Q: The target is a bacterial nucleotidyltransferase substrate binding protein: MSHNERKLTQSVNNLEKSLLRLEEALQEDHQNSLIVDGTIQRFEFTIELFWKSLKRLLQNEGIEANTPKETLKGAYQARWLHDETAWLQMLKDRNETSHTYNERLALEILGNIKDYYPEMKRTFVFLKEKGLF

The starting antibody Fv, numbered sequentially along each chain, is: VH: DVQLQESGPSLVKPSQTLSLTCSVTGDSITSEIWSWIRKFPGNRLEYMGYVTLMGFTYYNPSLKSRISITRDTSKNQYYLDLNSVTTEDTATYYCANAFGDYWGQGTLVTVSA VL: DIVLTQSPATLSVTPGNSVSLSCRASQSVYDELHWYQQKSHESPRLLIKFANELESGIPSRFSGSGSGTDFTLSINSVETEDFGMYFCQQVRLFPYTFGGGTKLEIK

Here is the predicted structure of the unmutated complex.
Amino acid sequence: MSHNERKLTQSVNNLEKSLLRLEEALQEDHQNSLIVDGTIQRFEFTIELFWKSLKRLLQNEGIEANTPKETLKGAYQARWLHDETAWLQMLKDRNETSHTYNERLALEILGNIKDYYPEMKRTFVFLKEKGLF
Amino acid sequence: DVQLQESGPSLVKPSQTLSLTCSVTGDSITSEIWSWIRKFPGNRLEYMGYVTLMGFTYYNPSLKSRISITRDTSKNQYYLDLNSVTTEDTATYYCANAFGDYWGQGTLVTVSA
Amino acid sequence: DIVLTQSPATLSVTPGNSVSLSCRASQSVYDELHWYQQKSHESPRLLIKFANELESGIPSRFSGSGSGTDFTLSINSVETEDFGMYFCQQVRLFPYTFGGGTKLEIK
Repeated sequence: MSHNERKLTQSVNNLEKSLLRLEEALQEDHQNSLIVDGTIQRFEFTIELFWKSLKRLLQNEGIEANTPKETLKGAYQARWLHDETAWLQMLKDRNETSHTYNERLALEILGNIKDYYPEMKRTFVFLKEKGLF
Repeated sequence: DVQLQESGPSLVKPSQTLSLTCSVTGDSITSEIWSWIRKFPGNRLEYMGYVTLMGFTYYNPSLKSRISITRDTSKNQYYLDLNSVTTEDTATYYCANAFGDYWGQGTLVTVSA
Repeated sequence: DIVLTQSPATLSVTPGNSVSLSCRASQSVYDELHWYQQKSHESPRLLIKFANELESGIPSRFSGSGSGTDFTLSINSVETEDFGMYFCQQVRLFPYTFGGGTKLEIK
């Protein structure tokens, strides 16, 4: 197994666990601000692990992508992602969580994450079924 | 094989800035989430902060504005700066990945007049 | 911050016997708890991740159990190389706090 194939396998395993933790967090009572923060953190890890896994998958196909945005666009062009707009919005929201301590924005992003999770899960399952993940 | 090595001063005077370097070999520094962890006398471990795959930083609130973690991808290194140190900052400092399977050997830093 | 309380602080055991080390969290961390071993003058070594997943290269005499707030590290038939410090760490909510440690020593 090549270095990139081992790294992809490790990354996909970490991503799978991160998705499970995000799903669990989304079912918690979000009236508690610590639970809201914890859910956002799970999303942050998940989108970054998804990006890293997709980047490694592109590398295994001989494609270099040097930024998160390039990676998502490349994955969409490869037909690994079906809703490019949703994935680019996930990245935008990920960037926003690093710049804000605003409760209103945190709750808005939390609401968006509830819509993102089904797309993330569907994509993960799709790529596993195709033998890419 | 990924290897981490801490480097920097072993003695720092109070009120100065403690600056440490973690040199990473065996993979690109952008391939992992990297952290700084310290162990105080008496075996208490403290997670200081981390830098994510995309380069975002998160710091333990106990350290507030005193801590800075940065990366230099061209040198494959990441750094800890801890401002305004006191004798309470005497500890062994480790670099590690966030998943905990790669650790540096640790470097003892003593803060003393 | 989530506080992790490890007990006992020190555990004396004769090699060949089995032991259990406890870690209690101040709030649920689900299964997001890791166990480390640290011997004198060495870096921490990951043993168990996510409560019960044995890290590659760790002897099968180590096992983890528990969820929520109560976690156990078990060592079946302790060997002389197992003596040292053991720490739990929660990875549920940043900052990812550690327990105070259990020292495993020869009886």

A: All structures and outcomes here are model predictions, untested by experiment.

Q: Heavy D27 forms a salt bridge with target K7, and light F94 grazes target Q41. What do heavy D27H and light F94Y do?

A: The variant scores below the starting design. Heavy H27 only brushes target Q10, while light Y94 remains marginal. Losing the salt bridge is the likelier cause.

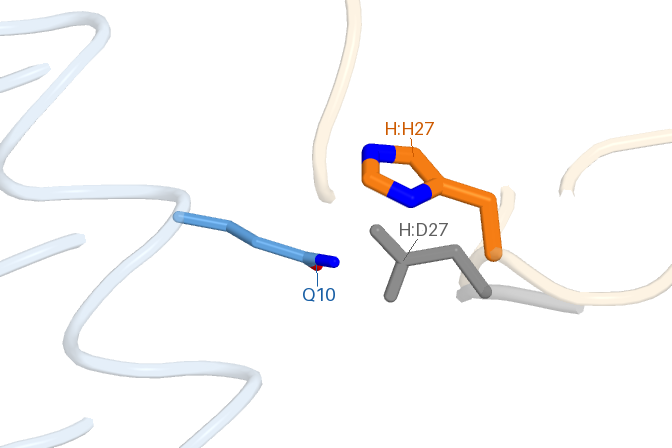
Heavy D27H near target Q10, with the old binder overlaid on the new pose; close-ups show old side chains gray, new ones orange and target residues blue. Dashes in these pictures mark polar contacts in a single prediction; a bond that most other predictions lack is treated as absent in the text.

Q: Heavy T52 hydrogen-bonds to target E48, and light Y96 to target Q41. How about heavy T52L with light Y96F?

A: The pair is predicted to diminish binding sharply. Both new residues lie against target F45, but both hydrogen bonds vanish, as does one from heavy Y58 to target R94. Leucine may leave the E48 carboxylate crowded and short of a partner.

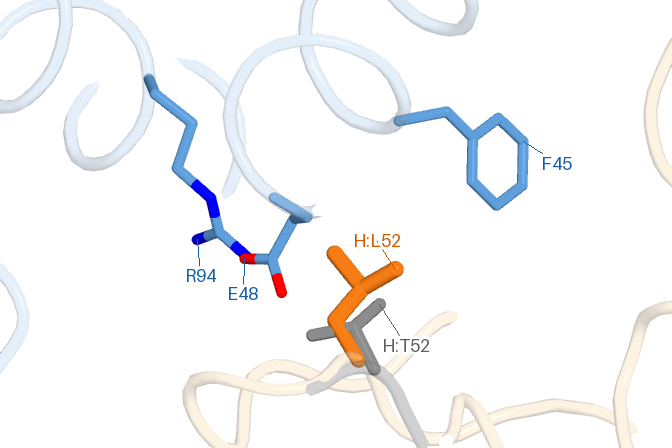
Heavy T52L with target F45, E48 and R94.

Q: Heavy F56 rests on target R94, N95 and S98, and light F50 on target K17 and R21. What about heavy F56L and light F50L?

A: This variant is far less likely to bind, by the model. No reliable pose emerges, so the contacts cannot explain it, though at least one flat ring may matter.

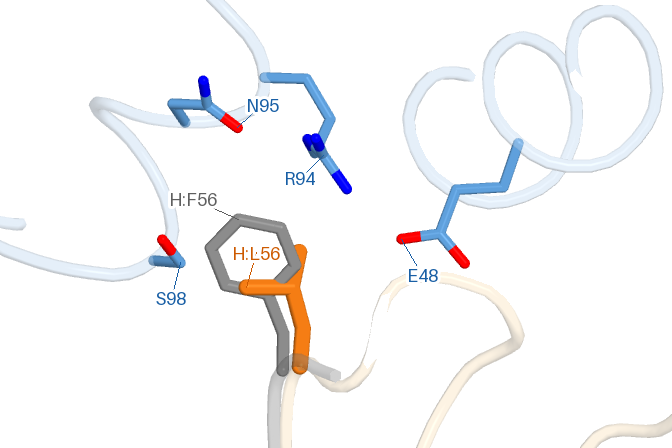
Heavy F56L with target R94, N95 and S98.

Q: Light Y30 hydrogen-bonds to target E28. Light R92 pairs with that glutamate but sits near positive target R42. What follows from light Y30K and R92Y?

A: Together they are predicted to boost binding greatly, giving a new lead. Light K30 takes over the salt bridge, while light Y92 packs against target I35 and keeps the backbone hydrogen bond to R42. Moving the positive charge plausibly relieves repulsion, though neither swap is isolated.

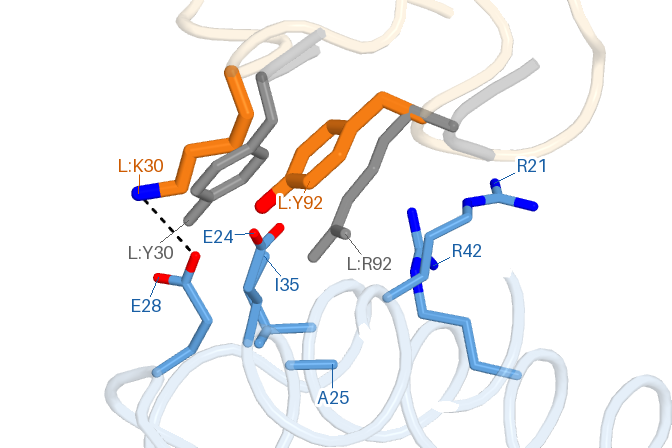
Light Y30K and R92Y with target E28, I35 and R42.

Q: Heavy Y58 starts out hydrogen-bonded to target E44 and R94. How does heavy Y58R fare?

A: It scores above the current lead and replaces it. The arginine forms salt bridges with target D37 and E44 and lies along Q41. Positive charge appears to suit this acidic patch.

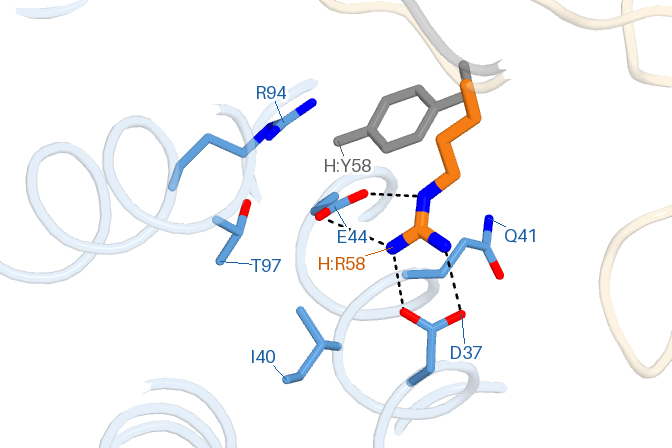
Heavy Y58R with target D37, Q41 and E44.

Q: Heavy M54 nestles among target E48, W51, P68 and L91. What if heavy M54E accompanies heavy R58E, at the position bridging target D37 and E44?

A: That is predicted to be very harmful. Heavy E54 sits near negative target E48 and keeps only the packing on P68, while heavy E58 loses both bridges. Each probably suffers repulsion.

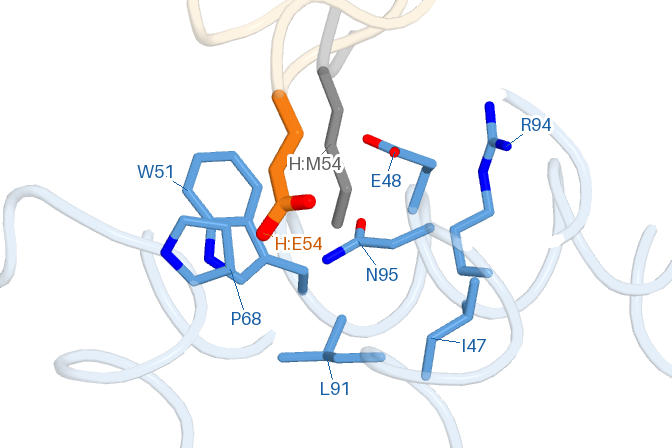
Heavy M54E with target E48, W51, P68 and L91.

Q: Heavy I33 touches target F45, and heavy L53 touches target E48, W51 and K52. What comes of heavy I33M and L53N?

A: The variant scores far below the current lead. Heavy M33 still reaches F45, but heavy N53 packs only against W51, though its backbone bond to E48 survives. Reduced hydrophobic contact is a plausible cause, but the swaps cannot be separated.

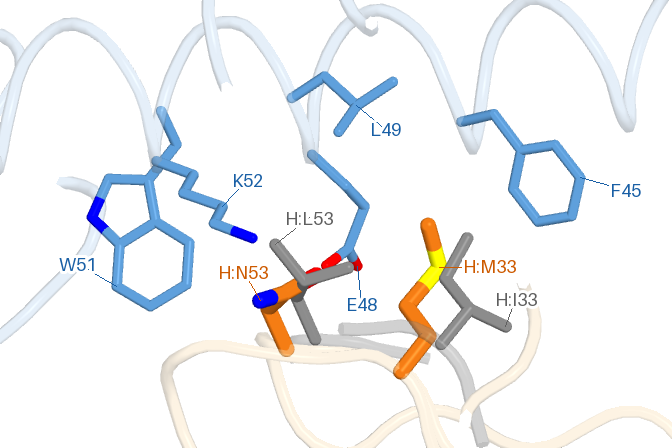
Heavy I33M and L53N with target F45, E48, W51 and K52.

Q: With heavy R58 bridging target D37 and E44, and light Y96 bonded to target Q41, what do heavy R58K and light Y96M do?

A: They are predicted to be harmless but no gain, so the current lead stays. Heavy K58 merely skims Q41, and light M96 has no stable contact. The contacts don't explain this tolerance, though lysine preserves the charge.

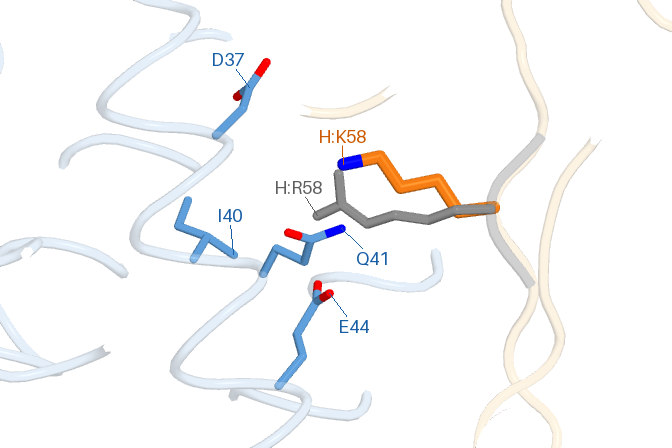
Heavy R58K with target D37, Q41 and E44.

Q: Heavy T52 bonds to target E48, and light E32 pairs with target R21 and R42. What about shortening both, with heavy T52S and light E32D?

A: The variant scores level with the current lead, which stays. The hydrogen bond and both salt bridges persist, suggesting that the hydroxyl and carboxylate matter more than size.

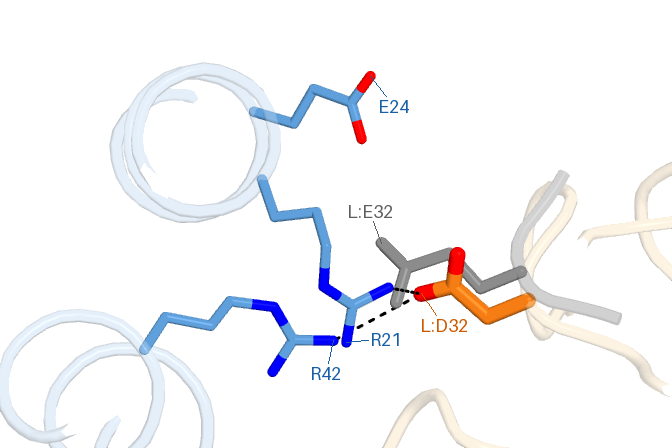
Light E32D with target R21, E24 and R42.

Q: Heavy D27 now pairs with target K7 and R56, while heavy Y102 grazes target Q10. How do heavy D27R and Y102E compare?

A: The result is less likely to bind, by the model. Neither new residue holds a contact. Arginine presumably fits poorly beside two positive target side chains.

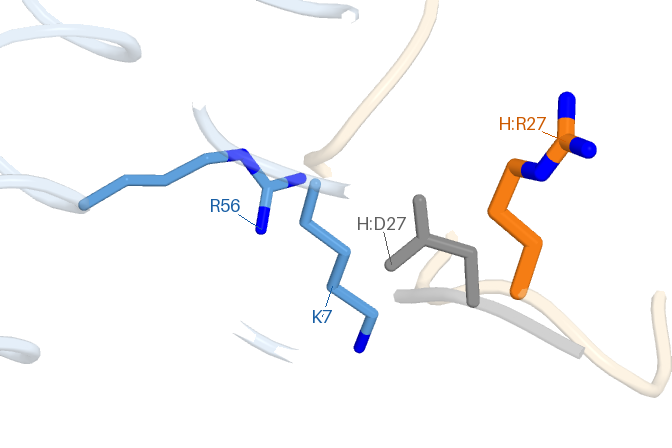
Heavy D27R with target K7 and R56.

Q: Heavy S31 hydrogen-bonds to target K52 and R56, and light Y96 to target Q41. What happens with heavy S31D and light Y96W?

A: This pair is predicted to be helpful, and the variant becomes the current lead. Heavy D31 forms salt bridges with K52 and R56, although heavy D27 loses its bridge to R56. Light W96 packs against target F45. Charge pairing, the larger ring or both could be responsible.

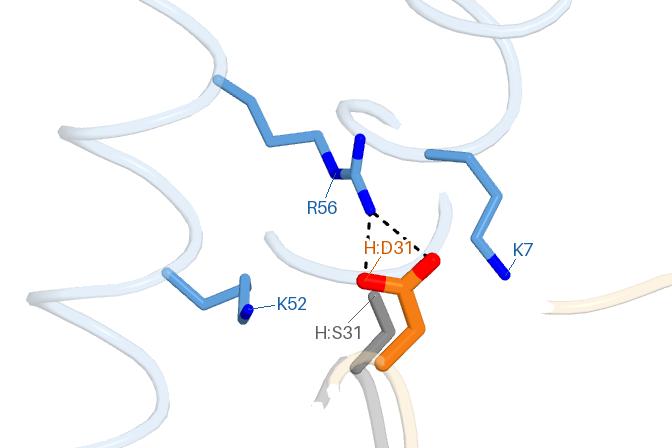
Heavy S31D with target K7, K52 and R56.

Q: Light F50 lies against target K17 and R21. What does light F50N change?

A: Predicted binding is about the same, and the current lead stays. Light N50 hydrogen-bonds to R21, and light D31 gains a salt bridge there, perhaps offsetting the lost packing. With this ring dispensable, heavy F56L looks the likelier cause of the earlier double-leucine result.

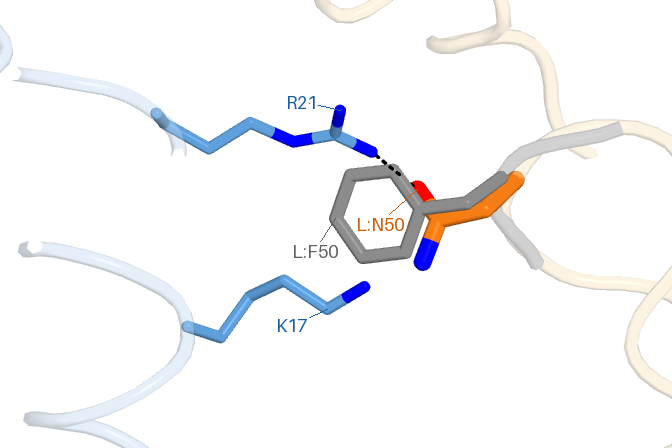
Light F50N with target K17 and R21.

Q: Heavy D27 pairs with target K7, and heavy M54 fills the hollow by target W51, P68 and L91. What about heavy D27I and M54G?

A: They are predicted to diminish binding severely. Heavy I27 finds no lasting partner, and heavy G54 retains only the backbone bond to target E48. The missing bridge and emptied hollow may both contribute.

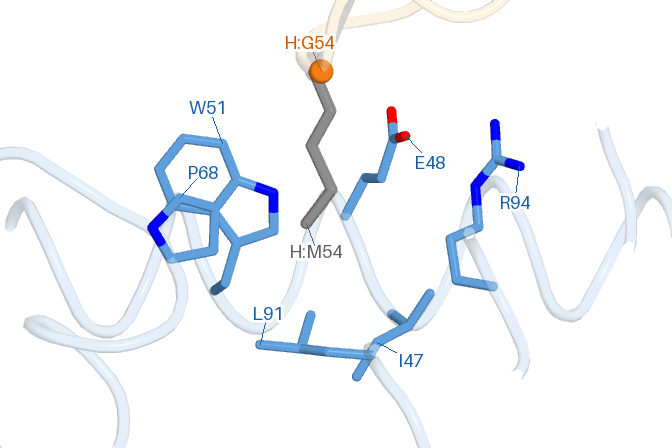
Heavy M54G with target E48, W51, P68 and L91.

Q: Light E53 forms a salt bridge with target K17. How does light E53S do?

A: It is predicted to be harmless, without displacing the current lead. Serine makes no consistent contact, so that bridge seems to add little.

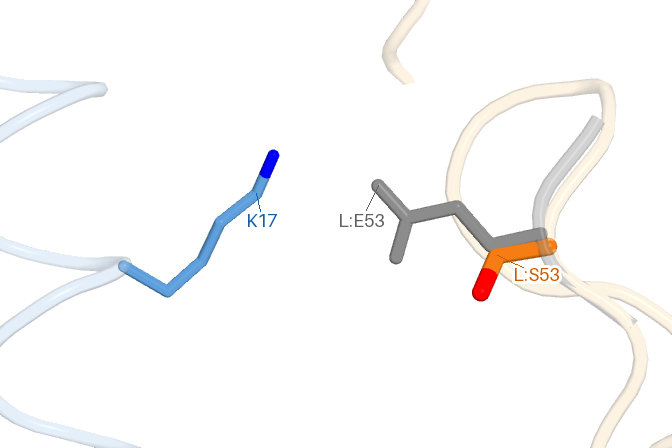
Light E53S with target K17.

Q: Heavy M54 contacts target W51, P68 and L91, and heavy F56 covers target R94, N95 and S98. What about heavy M54H with F56S?

A: The variant scores far below the current lead. Heavy H54 hydrogen-bonds to target E48 and R94 but leaves the hydrophobic residues, and heavy S56 scarcely reaches S98. The polar bonds apparently cannot replace the lost packing.

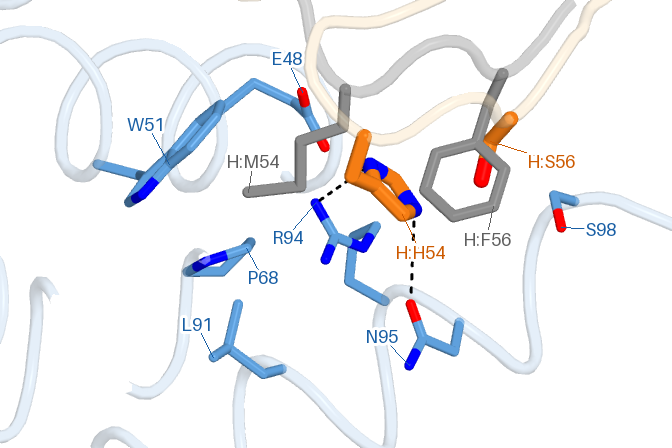
Heavy M54H and F56S with target E48, W51, R94 and S98.

Q: Which design comes out best overall?

A: The one carrying heavy S31D and Y58R with light Y30K, R92Y and Y96W. It scores far above the start, with a confidently predicted interface: VH: DVQLQESGPSLVKPSQTLSLTCSVTGDSITDEIWSWIRKFPGNRLEYMGYVTLMGFTRYNPSLKSRISITRDTSKNQYYLDLNSVTTEDTATYYCANAFGDYWGQGTLVTVSA VL: DIVLTQSPATLSVTPGNSVSLSCRASQSVKDELHWYQQKSHESPRLLIKFANELESGIPSRFSGSGSGTDFTLSINSVETEDFGMYFCQQVYLFPWTFGGGTKLEIK

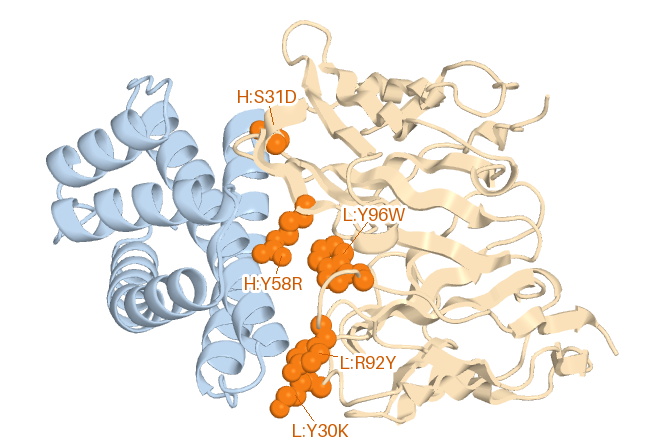
The final complex, with the target pale blue, the binder pale orange and the changed side chains as orange spheres.

Q: What does this target want from a binder?

A: The predictions favor hydrophobic packing in heavy CDR2: leucine at 53 against target W51, methionine at 54 by P68 and L91, and phenylalanine at 56 over R94. They also favor a small hydroxyl residue at heavy 52 for target E48. Each of these rests on paired swaps.

Around that core, they favor matched charges: acids at heavy 27 and 31 for target K7, K52 and R56, an acid at light 32 for R21 and R42, and a positive residue at heavy 58 near D37 and E44. Lysine at light 30 with tyrosine at 92 suits the region around target E28, and tryptophan at light 96 fits against F45. Light 50 and 53 tolerate small polar residues.

The changes to avoid, by the model, are acids at heavy 54 and 58, removing the acid at heavy 27, leucine at heavy 52, and smaller or polar residues in the hydrophobic core.